The starting design was a 64-residue minibinder that sat with its first helix and three strands against the target, a DUF6876 domain-containing protein from Gluconobacter. However plausible they seem, the structures and binding effects described here were all computed, never measured.

The target's sequence: MSFTQSDLQQFTGTATWWRLPTGLLLTDGAKYVAENGGAWIIDLIESHQLNPKVKAEEMQFWTIRKHDDNTATATCTEGGKDGGEPVALTSQKILYTDLPVKEIRLYRVNDGEHVVLMLSTEY

The binder's starting sequence: MNKELYEKGKKLVKKAAKILEKKGYDVELDKSSAYLYKDEDGNLVLAMIVYIDGERYTFRAVVN

On the binder's helix, Lys3 and Tyr6 lay against target Tyr96, and Tyr6 hydrogen-bonded to target Asp98. On its first strand, Leu36 paired backbone to backbone with target Leu95 and Tyr96, Ser33 touched target Trp40, and Tyr35 covered the target's hydrophobic Trp40, Leu44 and Ile94. Binder Ile49, Arg56 and Thr58 gathered around target Asp43.

The first round gave the binder isoleucine in place of Lys3, leucine in place of Asp30 and tyrosine in place of Thr58. By the model, it was far less likely to bind. No reliable pose emerged, but one possible cost was disturbing the threonine's hydrogen bond to target Asp43.

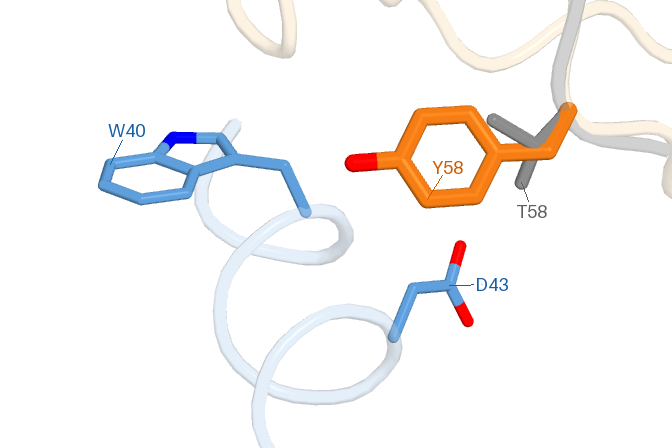
Tyrosine in place of binder Thr58, with the old side chain gray, the new one orange, and target Trp40 and Asp43 blue. Throughout, dashed lines are the polar contacts of just the one model drawn; some don't hold up in repeat predictions, and the text doesn't count them.

Round two tried histidine in place of Tyr6, valine in place of Leu36 and isoleucine in place of binder Leu44. The modelled interaction got much weaker. The pose was uncertain, though smaller side chains at 6 and 36 may have covered the target's Leu95 to Asp98 loop less well.

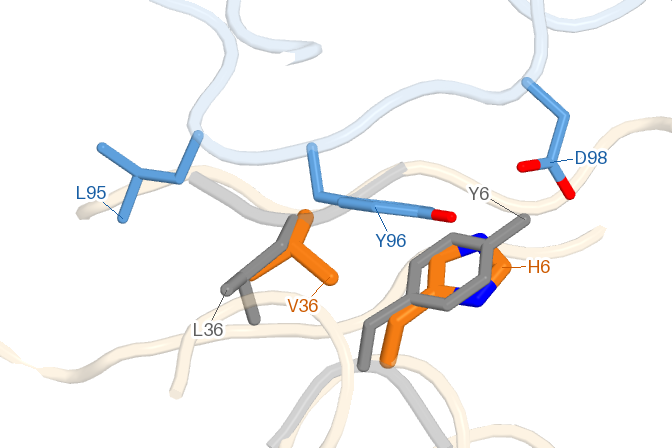
Valine in place of binder Leu36 and histidine in place of Tyr6, with target Leu95, Tyr96 and Asp98.

Next came threonine in place of Ser32, methionine in place of Leu36 and lysine in place of Arg56, a set expected to hurt. The arginine had held both target Asp43 and the backbone of target Ala39. Lysine keeps the charge with fewer hydrogen-bond donors, but the variant could not be placed well enough to assign a cause.

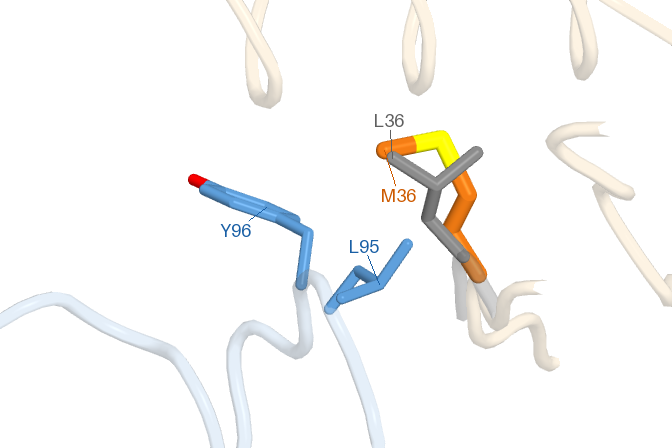
Methionine in place of binder Leu36, beside target Leu95 and Tyr96.

Round four put aspartate in place of Asn2, glutamine in place of Tyr35 and lysine in place of Ile49. This was predicted to destabilize the complex. The new contacts were unclear, but making two packing residues more polar plausibly cost hydrophobic contact around target Trp40 and Leu44.

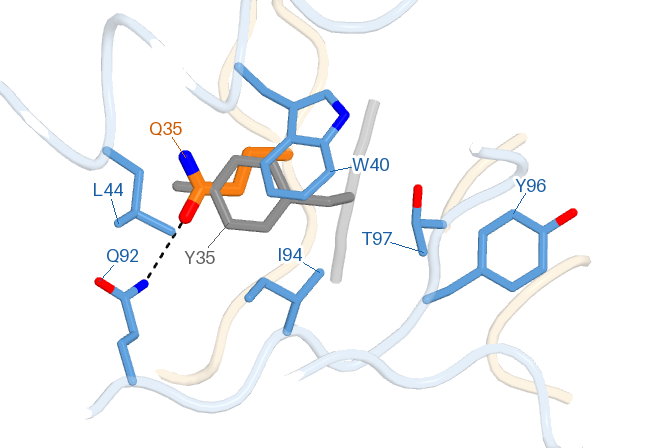
Glutamine in place of binder Tyr35, with target residues including Trp40, Leu44 and Ile94.

Round five put lysine in place of Ala47, and the modelled interaction got much stronger. The alanine, on the second strand, had made no lasting contact, whereas the long, positive lysine formed a salt bridge with target Asp43, the likely source of the gain. The pose also shifted: binder Ser32 gained a backbone hydrogen bond with target Trp40, while binder Tyr6 and Tyr35 left target Asp98 and Ile94, respectively. This became the running best.

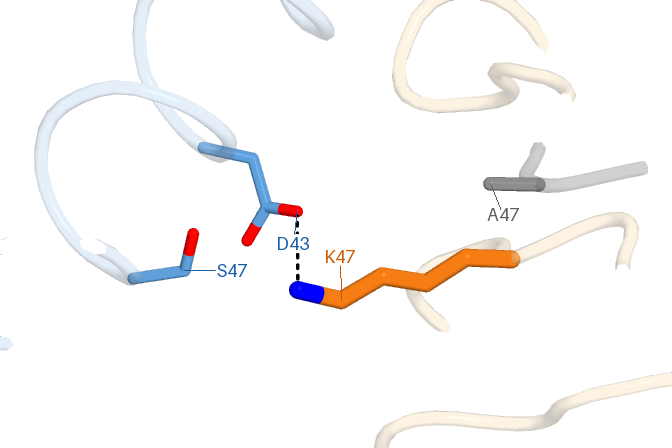
Lysine in place of binder Ala47, with target Asp43 and Ser47.

On that background, phenylalanine in place of Tyr35 and tryptophan in place of Tyr37 were predicted to be very damaging. Tyr35 had rested on target Trp40 and Leu44, while Tyr37 had only grazed the target. Without a trustworthy pose, either the missing hydroxyl or the added bulk could have been responsible.

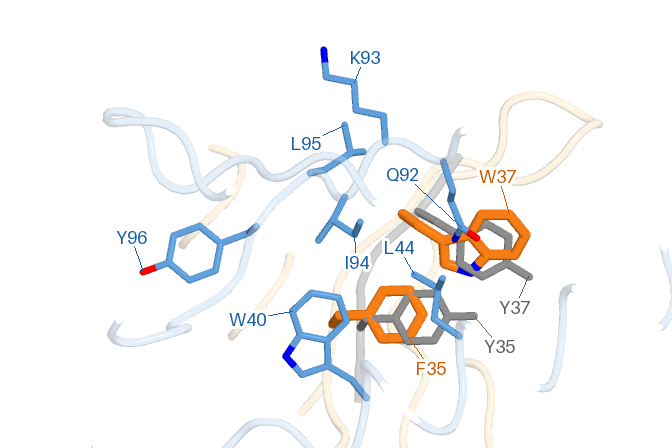
Phenylalanine in place of binder Tyr35 and tryptophan in place of Tyr37, with target residues including Trp40, Leu44 and Leu95.

Round seven tried proline in place of Arg56, which was expected to hurt greatly. The arginine's salt bridge to target Asp43 disappeared, and proline found no lasting contact of its own. In this setting, apparently, nothing made up for the loss.

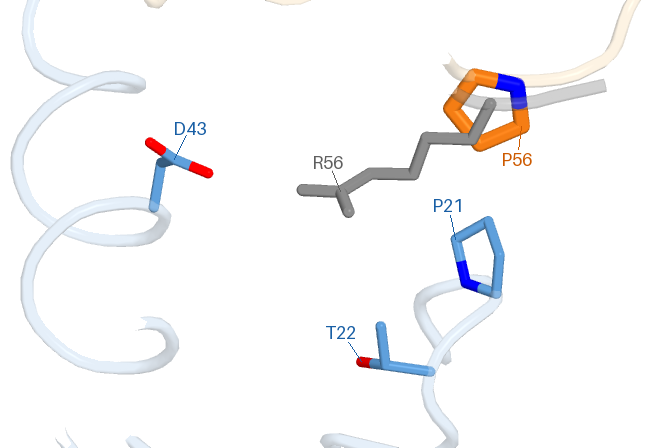
Proline in place of binder Arg56, with target Pro21, Thr22 and Asp43.

With arginine in place of Tyr6 and alanine in place of Leu36, round eight's design was far less likely to bind, by the model. The original residues had leaned on target Tyr96 and Leu95, respectively. The pose was unresolved, but giving up a ring and a branched hydrophobic chain probably thinned that packing.

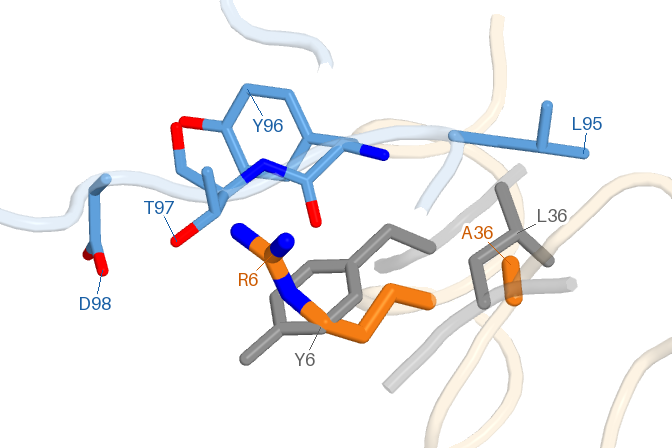
Alanine in place of binder Leu36 and arginine in place of Tyr6, laid onto the earlier pose beside target Leu95 through Asp98.

Round nine brought isoleucine in place of Tyr6 and tyrosine in place of Arg56, and was predicted to destabilize the complex severely. No dependable pose remained. The pair had removed a ring next to target Tyr96 and a positive charge next to target Asp43, and either might have mattered.

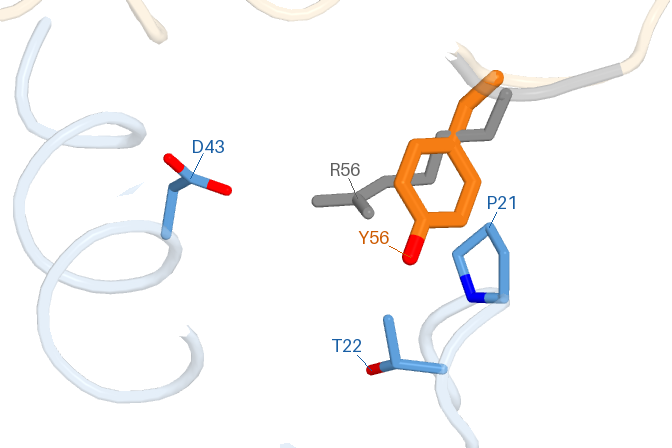
Tyrosine in place of binder Arg56, laid onto the earlier pose with target Pro21, Thr22 and Asp43.

Then came glutamate in place of Tyr35 and arginine in place of binder Leu44. The modelled interaction weakened sharply. The binder's placement was doubtful, but a carboxylate would seem ill suited to the target's greasy Trp40 and Leu44, especially with its acidic Asp43 nearby.

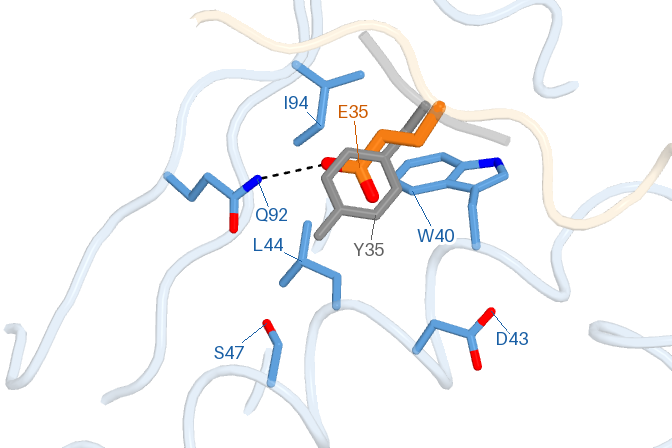
Glutamate in place of binder Tyr35, with target residues including Trp40, Asp43 and Leu44.

Round eleven combined phenylalanine in place of Ser32, glutamate in place of Lys38 and proline in place of Arg56. The combination was predicted to be advantageous, and all three entered the running best. Their own contacts hardly explained it: position 32 lost its backbone bond to target Trp40, position 38 still only brushed target Leu95, and proline again gave up the salt bridge. Elsewhere, however, binder Tyr6 regained target Asp98 and binder Lys31 settled against target Glu35. Those gains may have offset a proline that had fared badly alone.

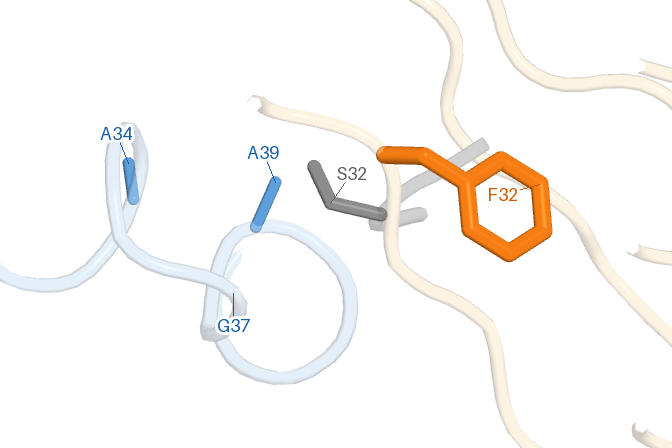
Phenylalanine in place of binder Ser32, with target Ala34, Gly37 and Ala39.

Round twelve, with glutamate in place of Asn2 and threonine in place of Glu38, was expected to hurt. Asn2 had rested against target Leu95, which the new glutamate merely skimmed, while contact at 38 stayed marginal. Looser packing or the moved negative charge could have been the cause.

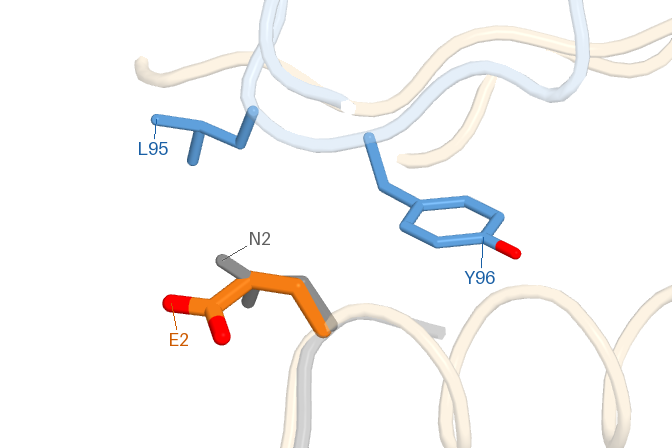
Glutamate in place of binder Asn2, beside target Leu95 and Tyr96.

In round thirteen, arginine in place of Tyr6 came alone, and was predicted to be highly damaging. Arginine still lay against target Tyr96 but lost both the packing and the hydrogen bond with target Asp98, despite its complementary charge. New contacts from binder Asn2 and Ser33 did not compensate, suggesting that the fit of the ring and its hydroxyl counted for more than charge.

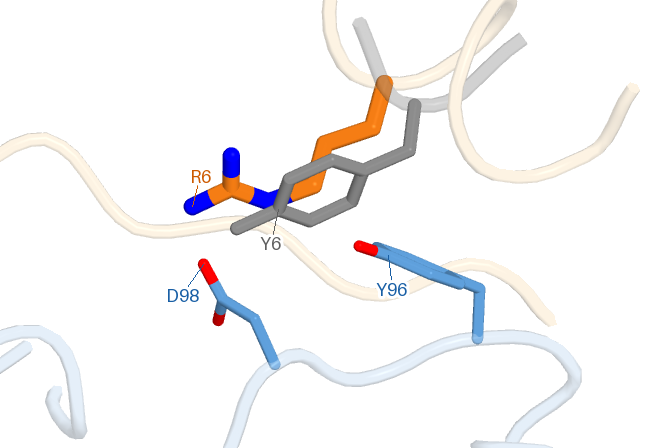
Arginine in place of binder Tyr6, with target Tyr96 and Asp98.

Round fourteen put arginine in place of Glu38 and lysine in place of Glu55. By the model, binding became much less likely. Position 38 still grazed target Leu95, position 55 lost its faint touch on target Pro21, and binder Ser33 lost a hydrogen bond to the backbone of target Ala39. With contact changes so modest, the charge reversals themselves may have contributed.

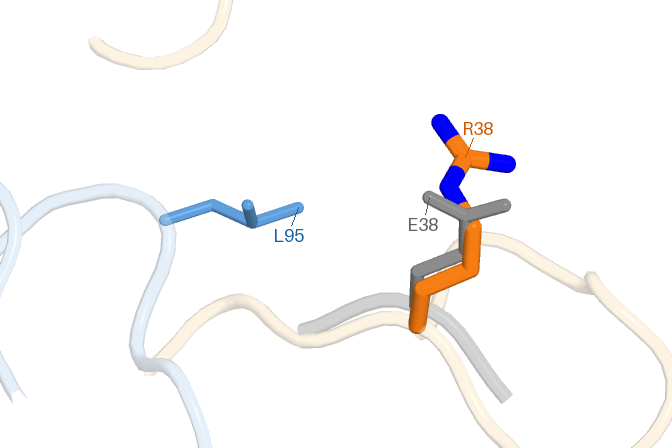
Arginine in place of binder Glu38, near target Leu95.

Tyrosine in place of Glu38 and valine in place of Ile49 followed, and were predicted to destabilize the complex greatly. The tyrosine gained packing against target Leu95, but the shorter valine kept only target Ala39, where isoleucine had also reached target Trp40 and Asp43. Binder Ser33 and Tyr35 lost contacts too, so losses at the centre probably outweighed a gain at the edge.

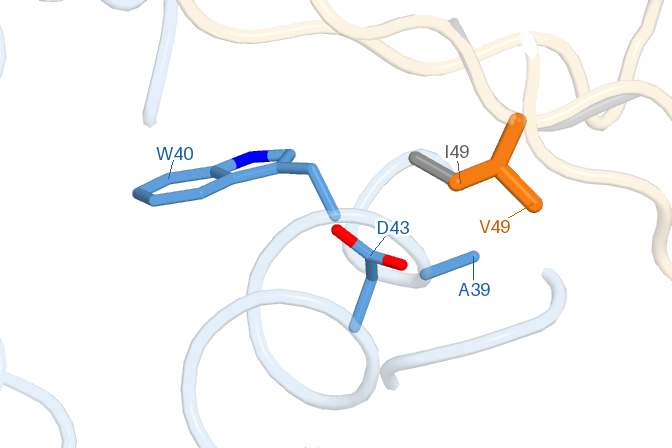
Valine in place of binder Ile49, with target Ala39, Trp40 and Asp43.

Round sixteen put glutamate in place of Asp30 and aspartate in place of Glu55. The pair was expected to help, and joined the running best. Glancing contacts became firmer, with the longer Glu30 against target Met1 and the shorter Asp55 against target Pro21. Since charge was unchanged, better fit was the likely reason, though neither replacement was tested alone.

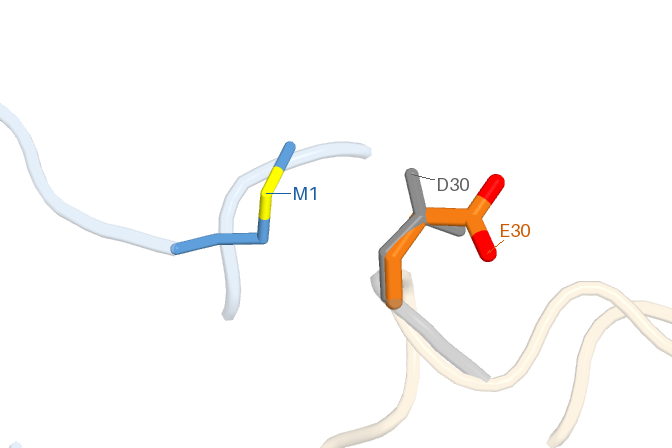
Glutamate in place of binder Asp30, beside target Met1.

Round seventeen tried aspartate in place of Glu30, proline in place of Lys31 and asparagine in place of Asp53. The modelled interaction got weaker. Position 30 let go of target Met1, proline lost the lysine's salt bridge to target Glu35, and position 53 stayed out of contact. Binder Tyr6 and Ser33 also lost hydrogen bonds, and new packing by binder Phe32 was apparently too little to compensate.

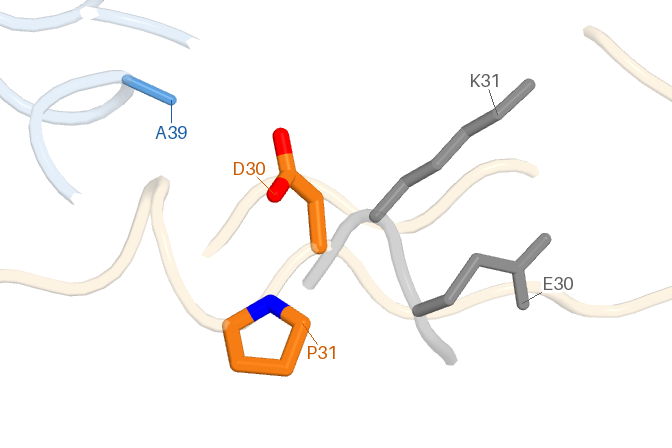
Proline in place of binder Lys31 and aspartate in place of Glu30, with the old binder laid onto the new pose near target Ala39.

Arginine in place of Lys31 and leucine in place of binder Ala34, in round eighteen, were predicted to be very damaging. Arginine preserved the salt bridge to target Glu35, and leucine, like alanine, scarcely met target Trp40, so the direct contacts offered little explanation. Farther away, binder Pro56 moved from target Leu20 to Pro21 and binder Thr58 lost packing against target Asp43, hinting at a less favorable seating.

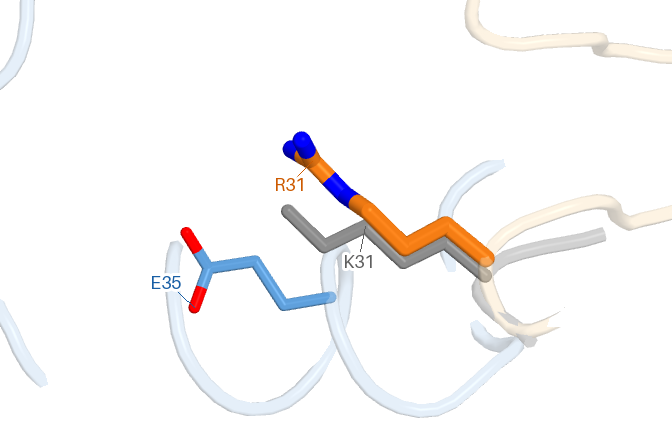
Arginine in place of binder Lys31, beside target Glu35.

Round nineteen brought valine in place of binder Ala34 and tyrosine in place of Asp55, and was expected to hurt badly. Both kept their predecessors' contacts, a light one with target Trp40 and a closer one with target Pro21, leaving the cause unclear. Binder Ser33 did switch a hydrogen bond from the backbone of target Ala39 to that of Gly37, perhaps in response to the added bulk.

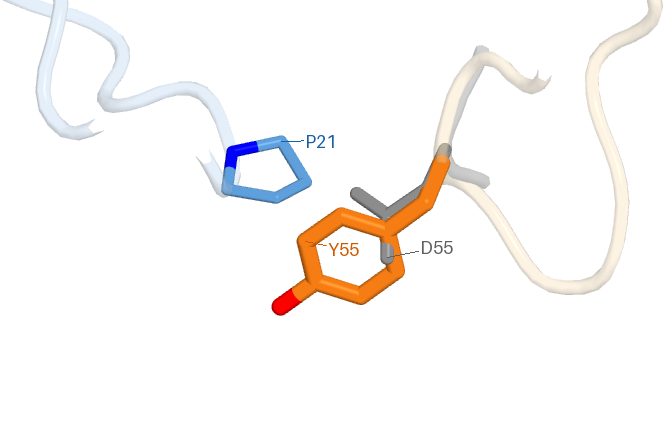
Tyrosine in place of binder Asp55, beside target Pro21.

The best design overall came from round sixteen and was, by the model, far more likely to bind than the start. It carried six replacements: Glu30, Phe32, Glu38, Lys47, Asp55 and Pro56.

Its sequence: MNKELYEKGKKLVKKAAKILEKKGYDVELEKFSAYLYEDEDGNLVLKMIVYIDGDPYTFRAVVN

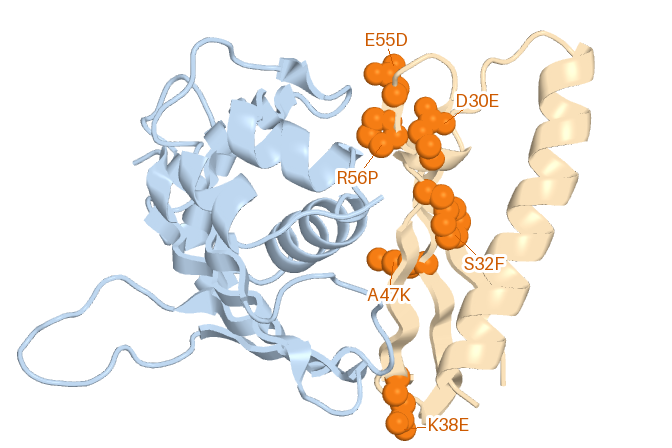
The whole final complex, with the target pale blue, the binder pale orange and the side chains that differ from the start as orange spheres.

So what did this target want from a binder? The predictions most clearly favored lysine at binder position 47, paired with target Asp43, the only gain traced to a single replacement. In the confidently modelled final interface, binder Tyr35 and Thr58 hydrogen-bonded to that same aspartate. Beside it, the predictions favored tyrosine at 35 over target Trp40, Leu44 and Ile94, isoleucine's full reach at 49, and a small polar serine at 33 bonding to the target's backbone.

Along the target's Leu95 to Asp98 loop, they favored tyrosine at binder position 6, where arginine was a poor substitute, and a backbone-paired leucine at 36. Around the rim, on evidence from combined replacements only, they favored binder Lys31 facing target Glu35 and acidic side chains at binder positions 30, 38 and 55.

The same kind of combined evidence argued against shrinking binder positions 36 or 49, putting charge at 35 or 49, or enlarging 34. And giving up binder Arg56 was predicted to be damaging alone yet tolerated alongside the replacements at 32 and 38, so its worth depended on the rest of the design.